Student: What is the target?

Tutor: A DUF2971 domain-containing protein from Aeromonas, possibly just one domain of it.

Student: Here is the target sequence: MMDVDNDKQFFRYKYIPFGVDKLSLNIITKGTIKFTCPLDFNDPFDCQPLVSTDLLHETRGFKKAELLLLEQNYNYFELKLKRDEIISKLKRRIKSGDFISELLKGVGVLSLSRQYDNALMWSHYADYHKGFVVGFRYSKPEDLQEYVEDPIAESLIPYKVEYSKDKPVYTLSSNDFDMSVLLTKDDIWKYEAEERAFTCGEKPGIYEYDRAKRLHCVIAGAKISKDDLTLLKNAVQQASKELGRKIKFKQAKLSEKTYDLEFVDIKYKYKK

And the starting 65-residue minibinder: MLEELLESLYEEIQEEMEDEIEEFIEEAEEEGEPPNYSEIHFIRLKHSHPYQFAALFLQKVYKFA

Co-folded model of the target and the binder:
Amino acid sequence: MMDVDNDKQFFRYKYIPFGVDKLSLNIITKGTIKFTCPLDFNDPFDCQPLVSTDLLHETRGFKKAELLLLEQNYNYFELKLKRDEIISKLKRRIKSGDFISELLKGVGVLSLSRQYDNALMWSHYADYHKGFVVGFRYSKPEDLQEYVEDPIAESLIPYKVEYSKDKPVYTLSSNDFDMSVLLTKDDIWKYEAEERAFTCGEKPGIYEYDRAKRLHCVIAGAKISKDDLTLLKNAVQQASKELGRKIKFKQAKLSEKTYDLEFVDIKYKYKK
Amino acid sequence: MLEELLESLYEEIQEEMEDEIEEFIEEAEEEGEPPNYSEIHFIRLKHSHPYQFAALFLQKVYKFA
């Protein structure tokens, strides 16, 4: 039986293909996980807001940059022309999408789901049910308190994605970045029940996570190959030995009577 | 010059973040409640992106100047 969210803990899931080189098993064997650049997402609308440039000159970055212009030996007329030229160039880069793209290159995203049993997710993100799912455990509130001072990425702390028909509007006048840019998605994706963890001021890439705290369960896909199942079983067994506890290991099965997935335990050798 | 402005930008954003966290904790203490640590974590997250954003603007303007 799969564990359920309650007042003391909750669970979030990652759907994973094996890949040709099987390096995705490192999430189990090495405790490493990939934070993806939003530019590499499968939905080209994702993280692409409607951007207003009407108040561009009020941005914190532009105000700081005006100090550079004031240190030049421009007369009043020259300064005005240079300022207007810079604003025009910035507006063009923003309207082309180049500016947002450069910003997103500095953001890493880990996409998780509240659901382990979504057949569309298994099809889309776990290689047509041939891959696997990893379930992460979070302890309220002790877990979050421990990470309040530490780098956010390694904590894997997830934030809920909101679904909407309309893009968020981002007005470039605030000193604050609008997190809705990273946390709003088209209604068509609502079935994913997505939550996202982020890098904090760090670029996309592969990061270590607290495998001892987080790694709770592994689920083999319903169509997993015999060879891949052996690899997955060996990875789970190794991680369980290293962590000094049993990691739950299950396989998805097709229901006889409904279009649902069912989950059965896979036994493996574990010795404290 | 650019490095000095980037450092100043970083320091301003860090101060704003620490002030916001401090106020959030004080408000929770006045209500006799523990602070919601997921919200503190989110405050830290949202302040990391304003620096990246403003620094990119500053660097672009510096390049155009």

Where do they meet?

Tutor: The binder's second helix lies along a largely hydrophobic target surface including I86, F99, L103, Y159, F177 and M179. Its first helix meets target R60, K64 and L68. All the complexes are models, and the binding outcomes are predicted from them, not measured. Each variant is built on and compared with the best design so far, the incumbent.

Student: Would I regret ordering L9R?

Tutor: Probably; predicted binding gets far worse. Binder L9 packs against target R60, while the variant has no reliable pose. Placing arginine near R60 and K64 plausibly causes repulsion.

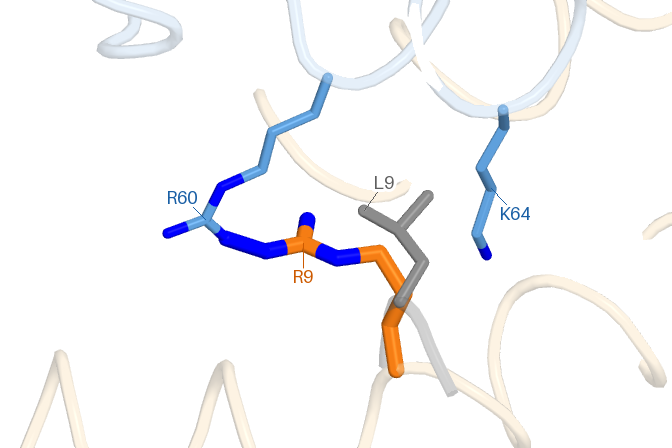
L9R near target R60 and K64, with the old side chain gray, the new one orange and target residues blue. Throughout, dashed lines are the polar contacts of just the one model drawn; a bond that most other predictions lack is treated as absent in the text.

Student: Does M1Q with F53T at least equal the incumbent?

Tutor: Yes, it is predicted to match it. Binder Q1 only grazes target L68 and E71, where methionine packs. T53 keeps target F99 and L103 but loses Y170 and L172. These losses appear tolerable, though the incumbent stays, as in any tie.

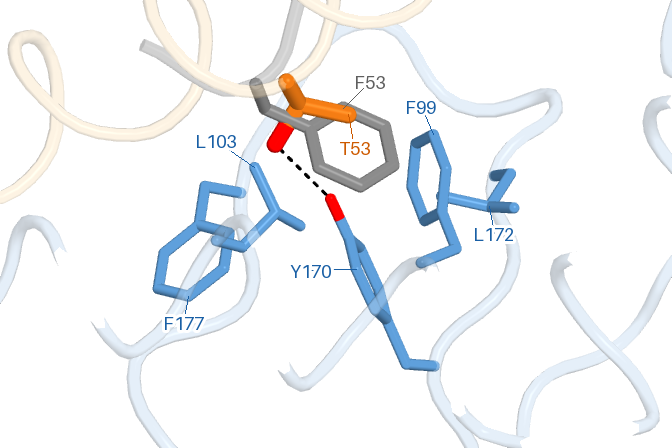
F53T with target F99, L103, Y170, L172 and F177.

Student: Say what P50Q does to the interaction.

Tutor: It tightens it in the model and is carried forward. Binder Q50 still packs on target F177 and adds a hydrogen bond to the N175 backbone, while binder S48 gains one to target G201. Replacing proline, which lacks a backbone NH, may also relax the second helix.

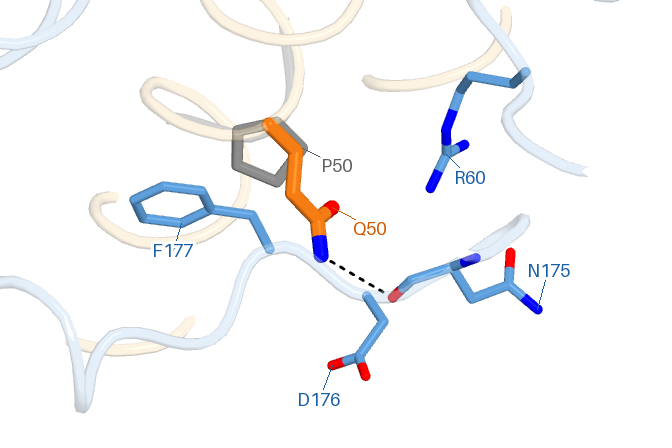
P50Q with target R60, N175, D176 and F177.

Student: With S38A and L56G, would binding suffer?

Tutor: No, it is expected to hold steady. Binder position 38 only brushes target Y159 either way. Glycine gives up leucine's packing on target F99 and E102, suggesting that contact is dispensable.

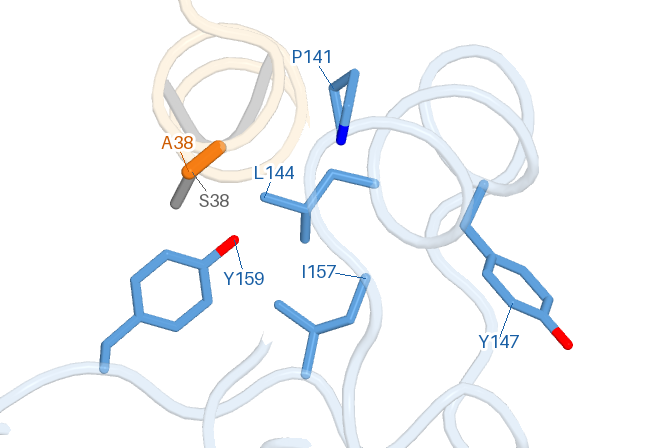
S38A with target P141, L144, Y147, I157 and Y159.

Student: Can you tell me whether L56Y with V61P damages the interface?

Tutor: Yes, predicted binding suffers. Binder Y56 keeps leucine's partners, target F99 and E102. P61 loses valine's packing on target F62 and I86, and binder F64 loses its backbone hydrogen bond to target K82. Proline distorting the helix is plausible, but neither substitution is tested alone.

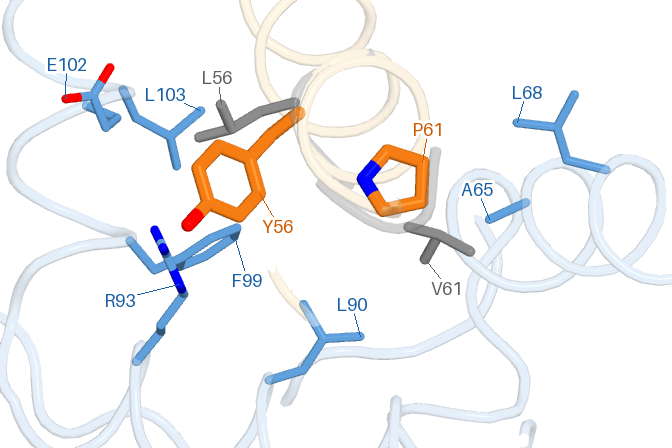
L56Y and V61P with target A65, L68, L90, R93, F99, E102 and L103.

Student: Is binding enhanced by Q52E?

Tutor: No, it is essentially unaltered in the prediction. Both side chains merely skim target L103 and G201, so the added charge seems to have little to act on.

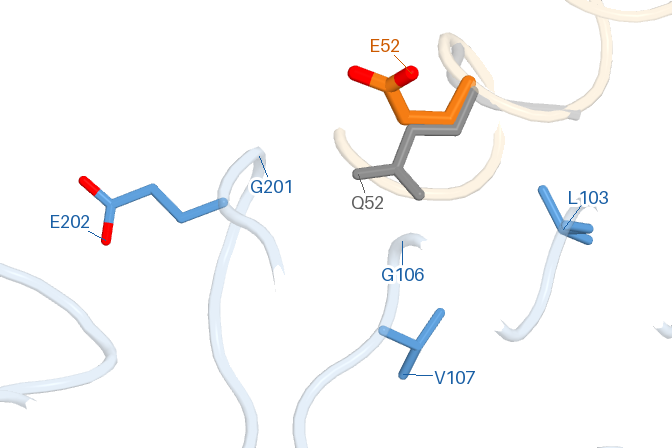
Q52E with target L103, G106, V107, G201 and E202.

Student: Is M1L with R44K something I'd regret?

Tutor: Not really; computed binding is unchanged. Binder L1 inherits methionine's packing on target L68 and E71. Position 44 stays positive and only lightly touches the target.

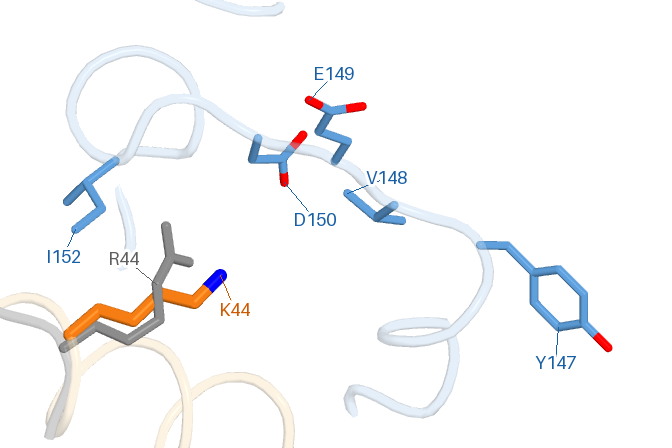
R44K with target Y147, V148, E149, D150 and I152.

Student: I need something as good as the incumbent. Does F57V with V61W clear that bar?

Tutor: Yes, the prediction puts them level. In the binder, the smaller V57 loses target L90 and I94, while the larger W61 reaches target L69 and R83 and hydrogen-bonds to the A65 backbone. One may offset the other.

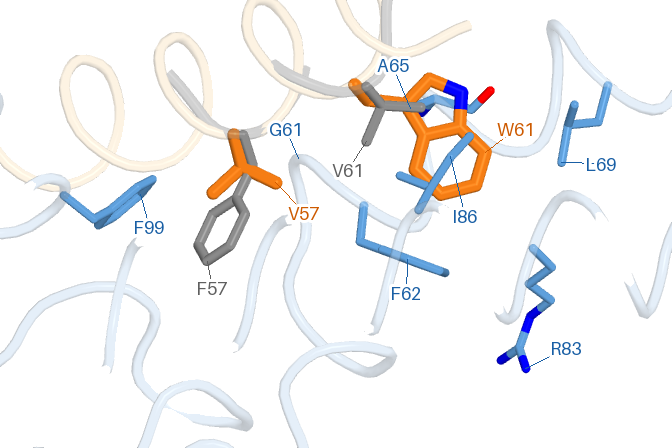
F57V and V61W with target G61, F62, A65, L69, R83, I86 and F99.

Student: What do I13Y and Y37S do to the interaction?

Tutor: Nothing notable; the modeled interaction holds. Binder Y13 keeps the packing on target R60 and adds a hydrogen bond to D176. S37 trades broad aromatic packing for hydrogen bonds to the backbone of target D143 and L144.

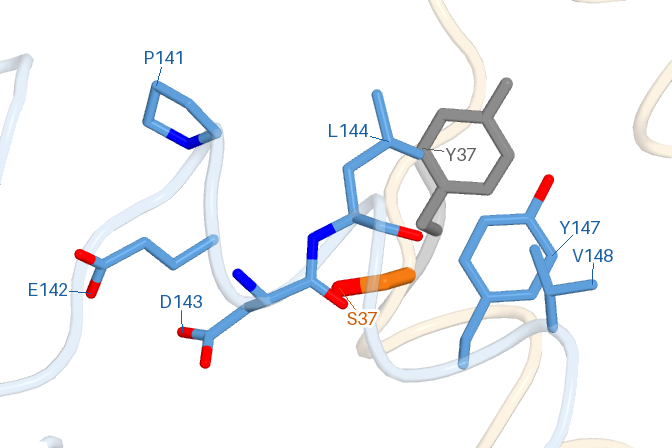
Y37S with target P141, E142, D143, L144, Y147 and V148.

Student: If E16R and F42N were made, would binding suffer?

Tutor: Yes, badly, by the prediction. Binder E16's salt bridge with target R60 becomes a meeting of like charges. N42 keeps phenylalanine's contacts with target Y159 but loses hydrophobic M179 and L183. Either change could be responsible.

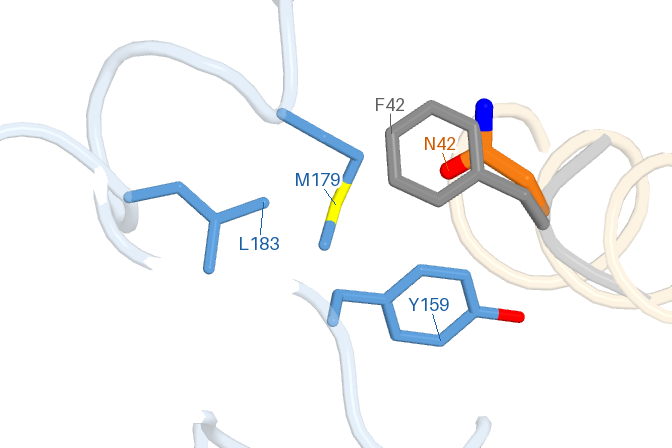
F42N with target Y159, M179 and L183.

Student: Does L5W with Y62Q damage the interface?

Tutor: No, modeled binding likely holds. Binder W5 retains target L67 and L68 and adds a hydrogen bond to E71. Q62 abandons tyrosine's packing on target L68, and binder S8 loses its bond to target K64, so gains and losses may cancel.

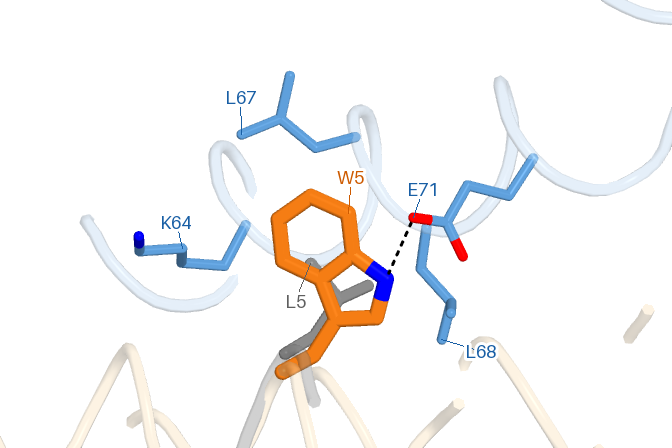
L5W with target K64, L67, L68 and E71.

Student: Do Q52M and A65L enhance binding?

Tutor: Yes, predicted binding is enhanced, and both are carried forward. Binder M52 packs on target L103 and G106, which glutamine only skims. At the binder's tip, L65 packs on target L68, Q72 and K82, where alanine makes scant contact. Extra nonpolar packing probably helps, though the credit can't be divided.

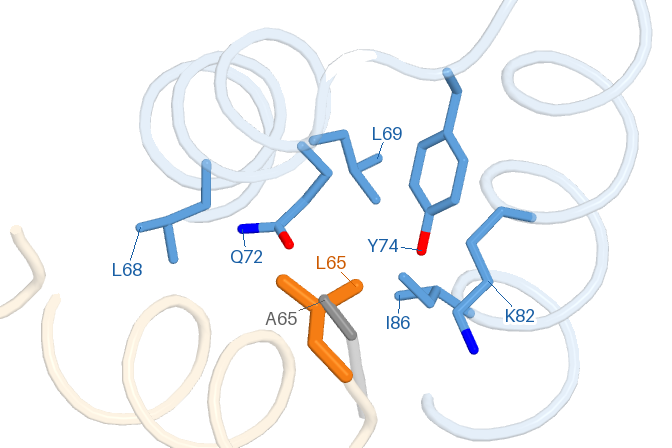
A65L with target L68, L69, Q72, Y74, K82 and I86.

Student: Would I regret Q50P with M52Q?

Tutor: Probably; predicted binding is far worse. Binder P50 still meets target F177, but Q52 loses the packing on target L103 and G106. Nearby, binder S48 loses its bond to target G201, and H49 loses target M179 and L182. L65 remains, so it apparently cannot sustain the gains alone.

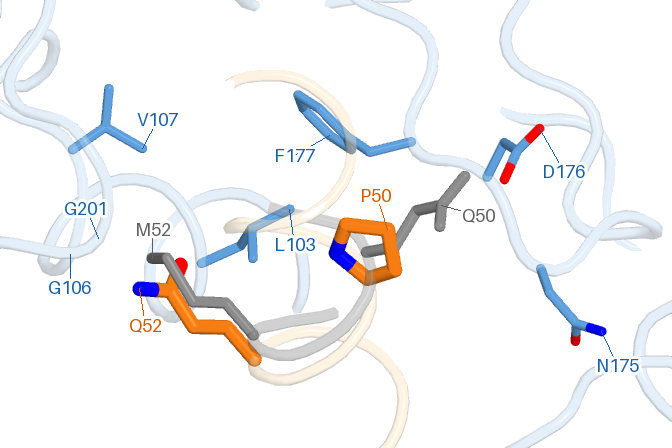
Q50P and M52Q with target L103, G106, V107, N175, D176, F177 and G201.

Student: Does H41R with K60N measure up to the incumbent?

Tutor: Yes, it is predicted to surpass it, and both substitutions stay. Binder R41 exchanges histidine's contacts with target Y147, I157 and Y159 for a salt bridge with E154 and a hydrogen bond to the F198 backbone. Binder K60 pairs with target E102 but sits near positive R93; neutral N60 instead hydrogen-bonds to R93 and packs on F99. Better charge matching at either site could explain the gain.

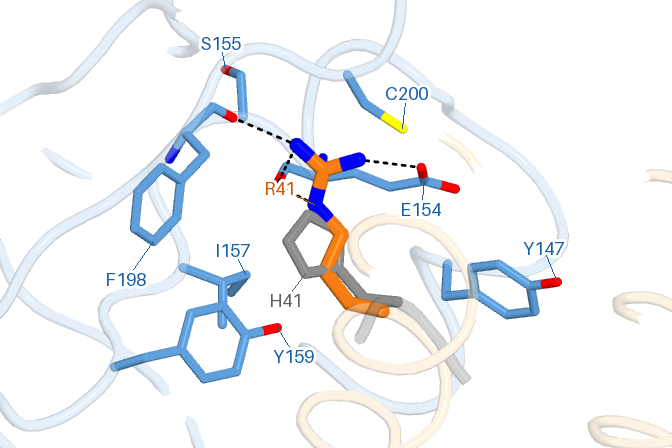
H41R with target Y147, E154, S155, I157, Y159, F198 and C200.

Student: Say what R44K does on this incumbent.

Tutor: Nothing notable to predicted binding. Binder R44 now packs on and hydrogen-bonds to target Y147, whereas lysine just grazes C200. The contacts don't explain why that loss goes unpunished.

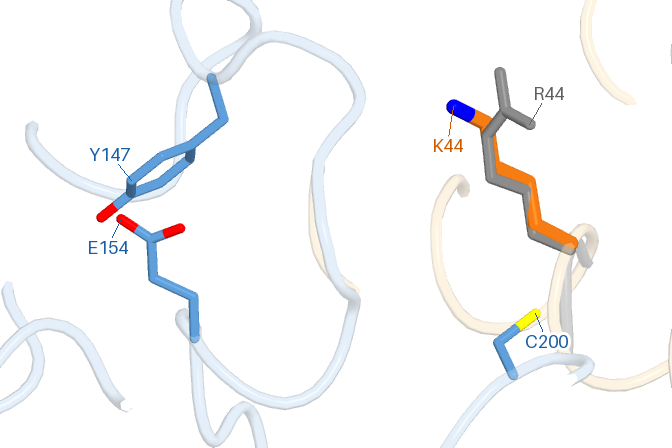
R44K with target Y147, E154 and C200.

Student: Would binding suffer from N36D with H49G?

Tutor: Yes, it is expected to. Binder position 36 has no stable target contact either way. Glycine removes H49's packing on target V107, F177, M179 and L182 and may weaken the helix. That is the likelier cause, though it isn't isolated.

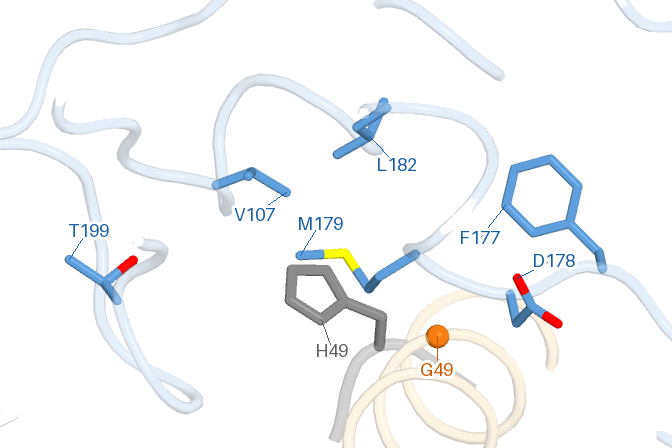
H49G with target V107, F177, D178, M179, L182 and T199.

Student: Does S38A by itself damage the interface?

Tutor: No, computed binding holds. Binder position 38 now hydrogen-bonds to target Y159 through its backbone, which alanine can do just as well.

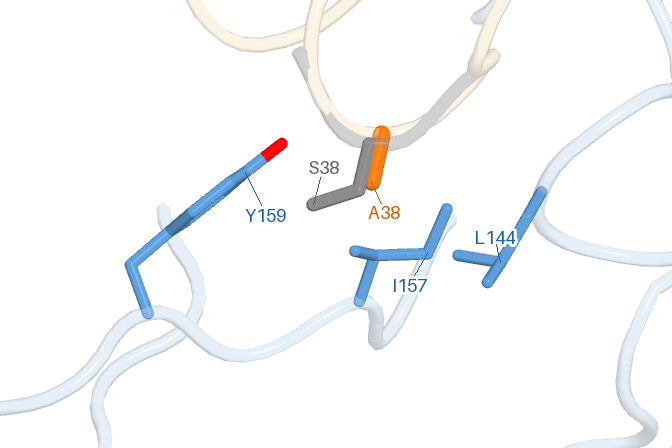
S38A with target L144, I157 and Y159.

Student: Is binding enhanced by A54Q with F64M?

Tutor: No, the prediction is essentially unaltered. Binder Q54 adds hydrogen bonds to the backbone of target R60 and G61, beyond alanine's light touch, but binder I13 loses its packing on R60. M64 preserves phenylalanine's contacts with target K82, I86, K89 and L90.

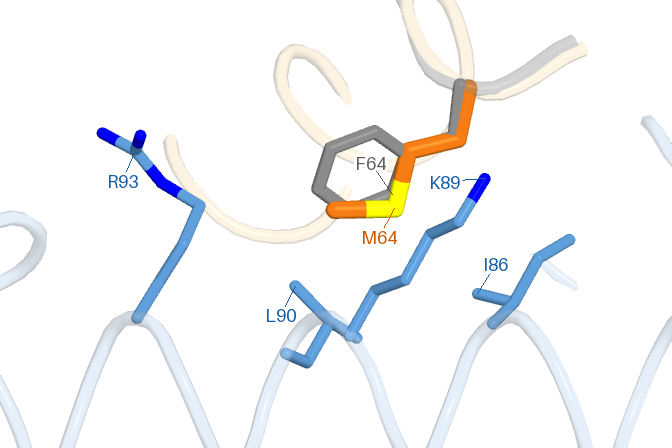
F64M with target I86, K89, L90 and R93.

Student: Which design comes out best?

Tutor: The one with H41R, P50Q, Q52M, K60N and A65L. Its predicted binding is far better than the starting design's, and its modeled interface is confident: MLEELLESLYEEIQEEMEDEIEEFIEEAEEEGEPPNYSEIRFIRLKHSHQYMFAALFLQNVYKFL

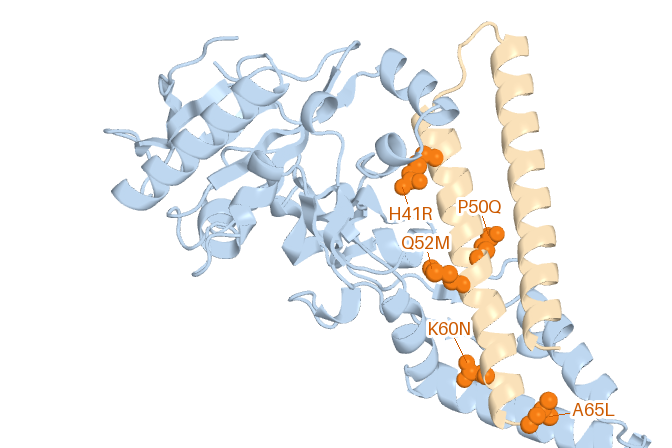
The final complex, with the target pale blue, the binder pale orange and side chains that differ from the start as orange spheres.

Student: So what does this target want?

Tutor: The predictions favor a second helix with substantial side chains against the hydrophobic surface: binder F42 on target M179 and L183, H49 on F177 and L182, and nonpolar residues at binder positions 57, 61 and 64, where some changes in size are tolerated. They favor glutamine over proline at binder position 50, and methionine at 52 together with leucine at 65, although M52's packing is not consistent across the models.

They also favor matched charges: binder E16 facing target R60, and binder R41 facing target E154 together with neutral N60 beside target R93. Binder position 9 is best left as leucine, while 1, 38 and 44 look permissive.

They argue against positive residues near target R60 and, less certainly because the substitutions come in pairs, against proline at binder position 61 or stripping the rings from 42 and 49.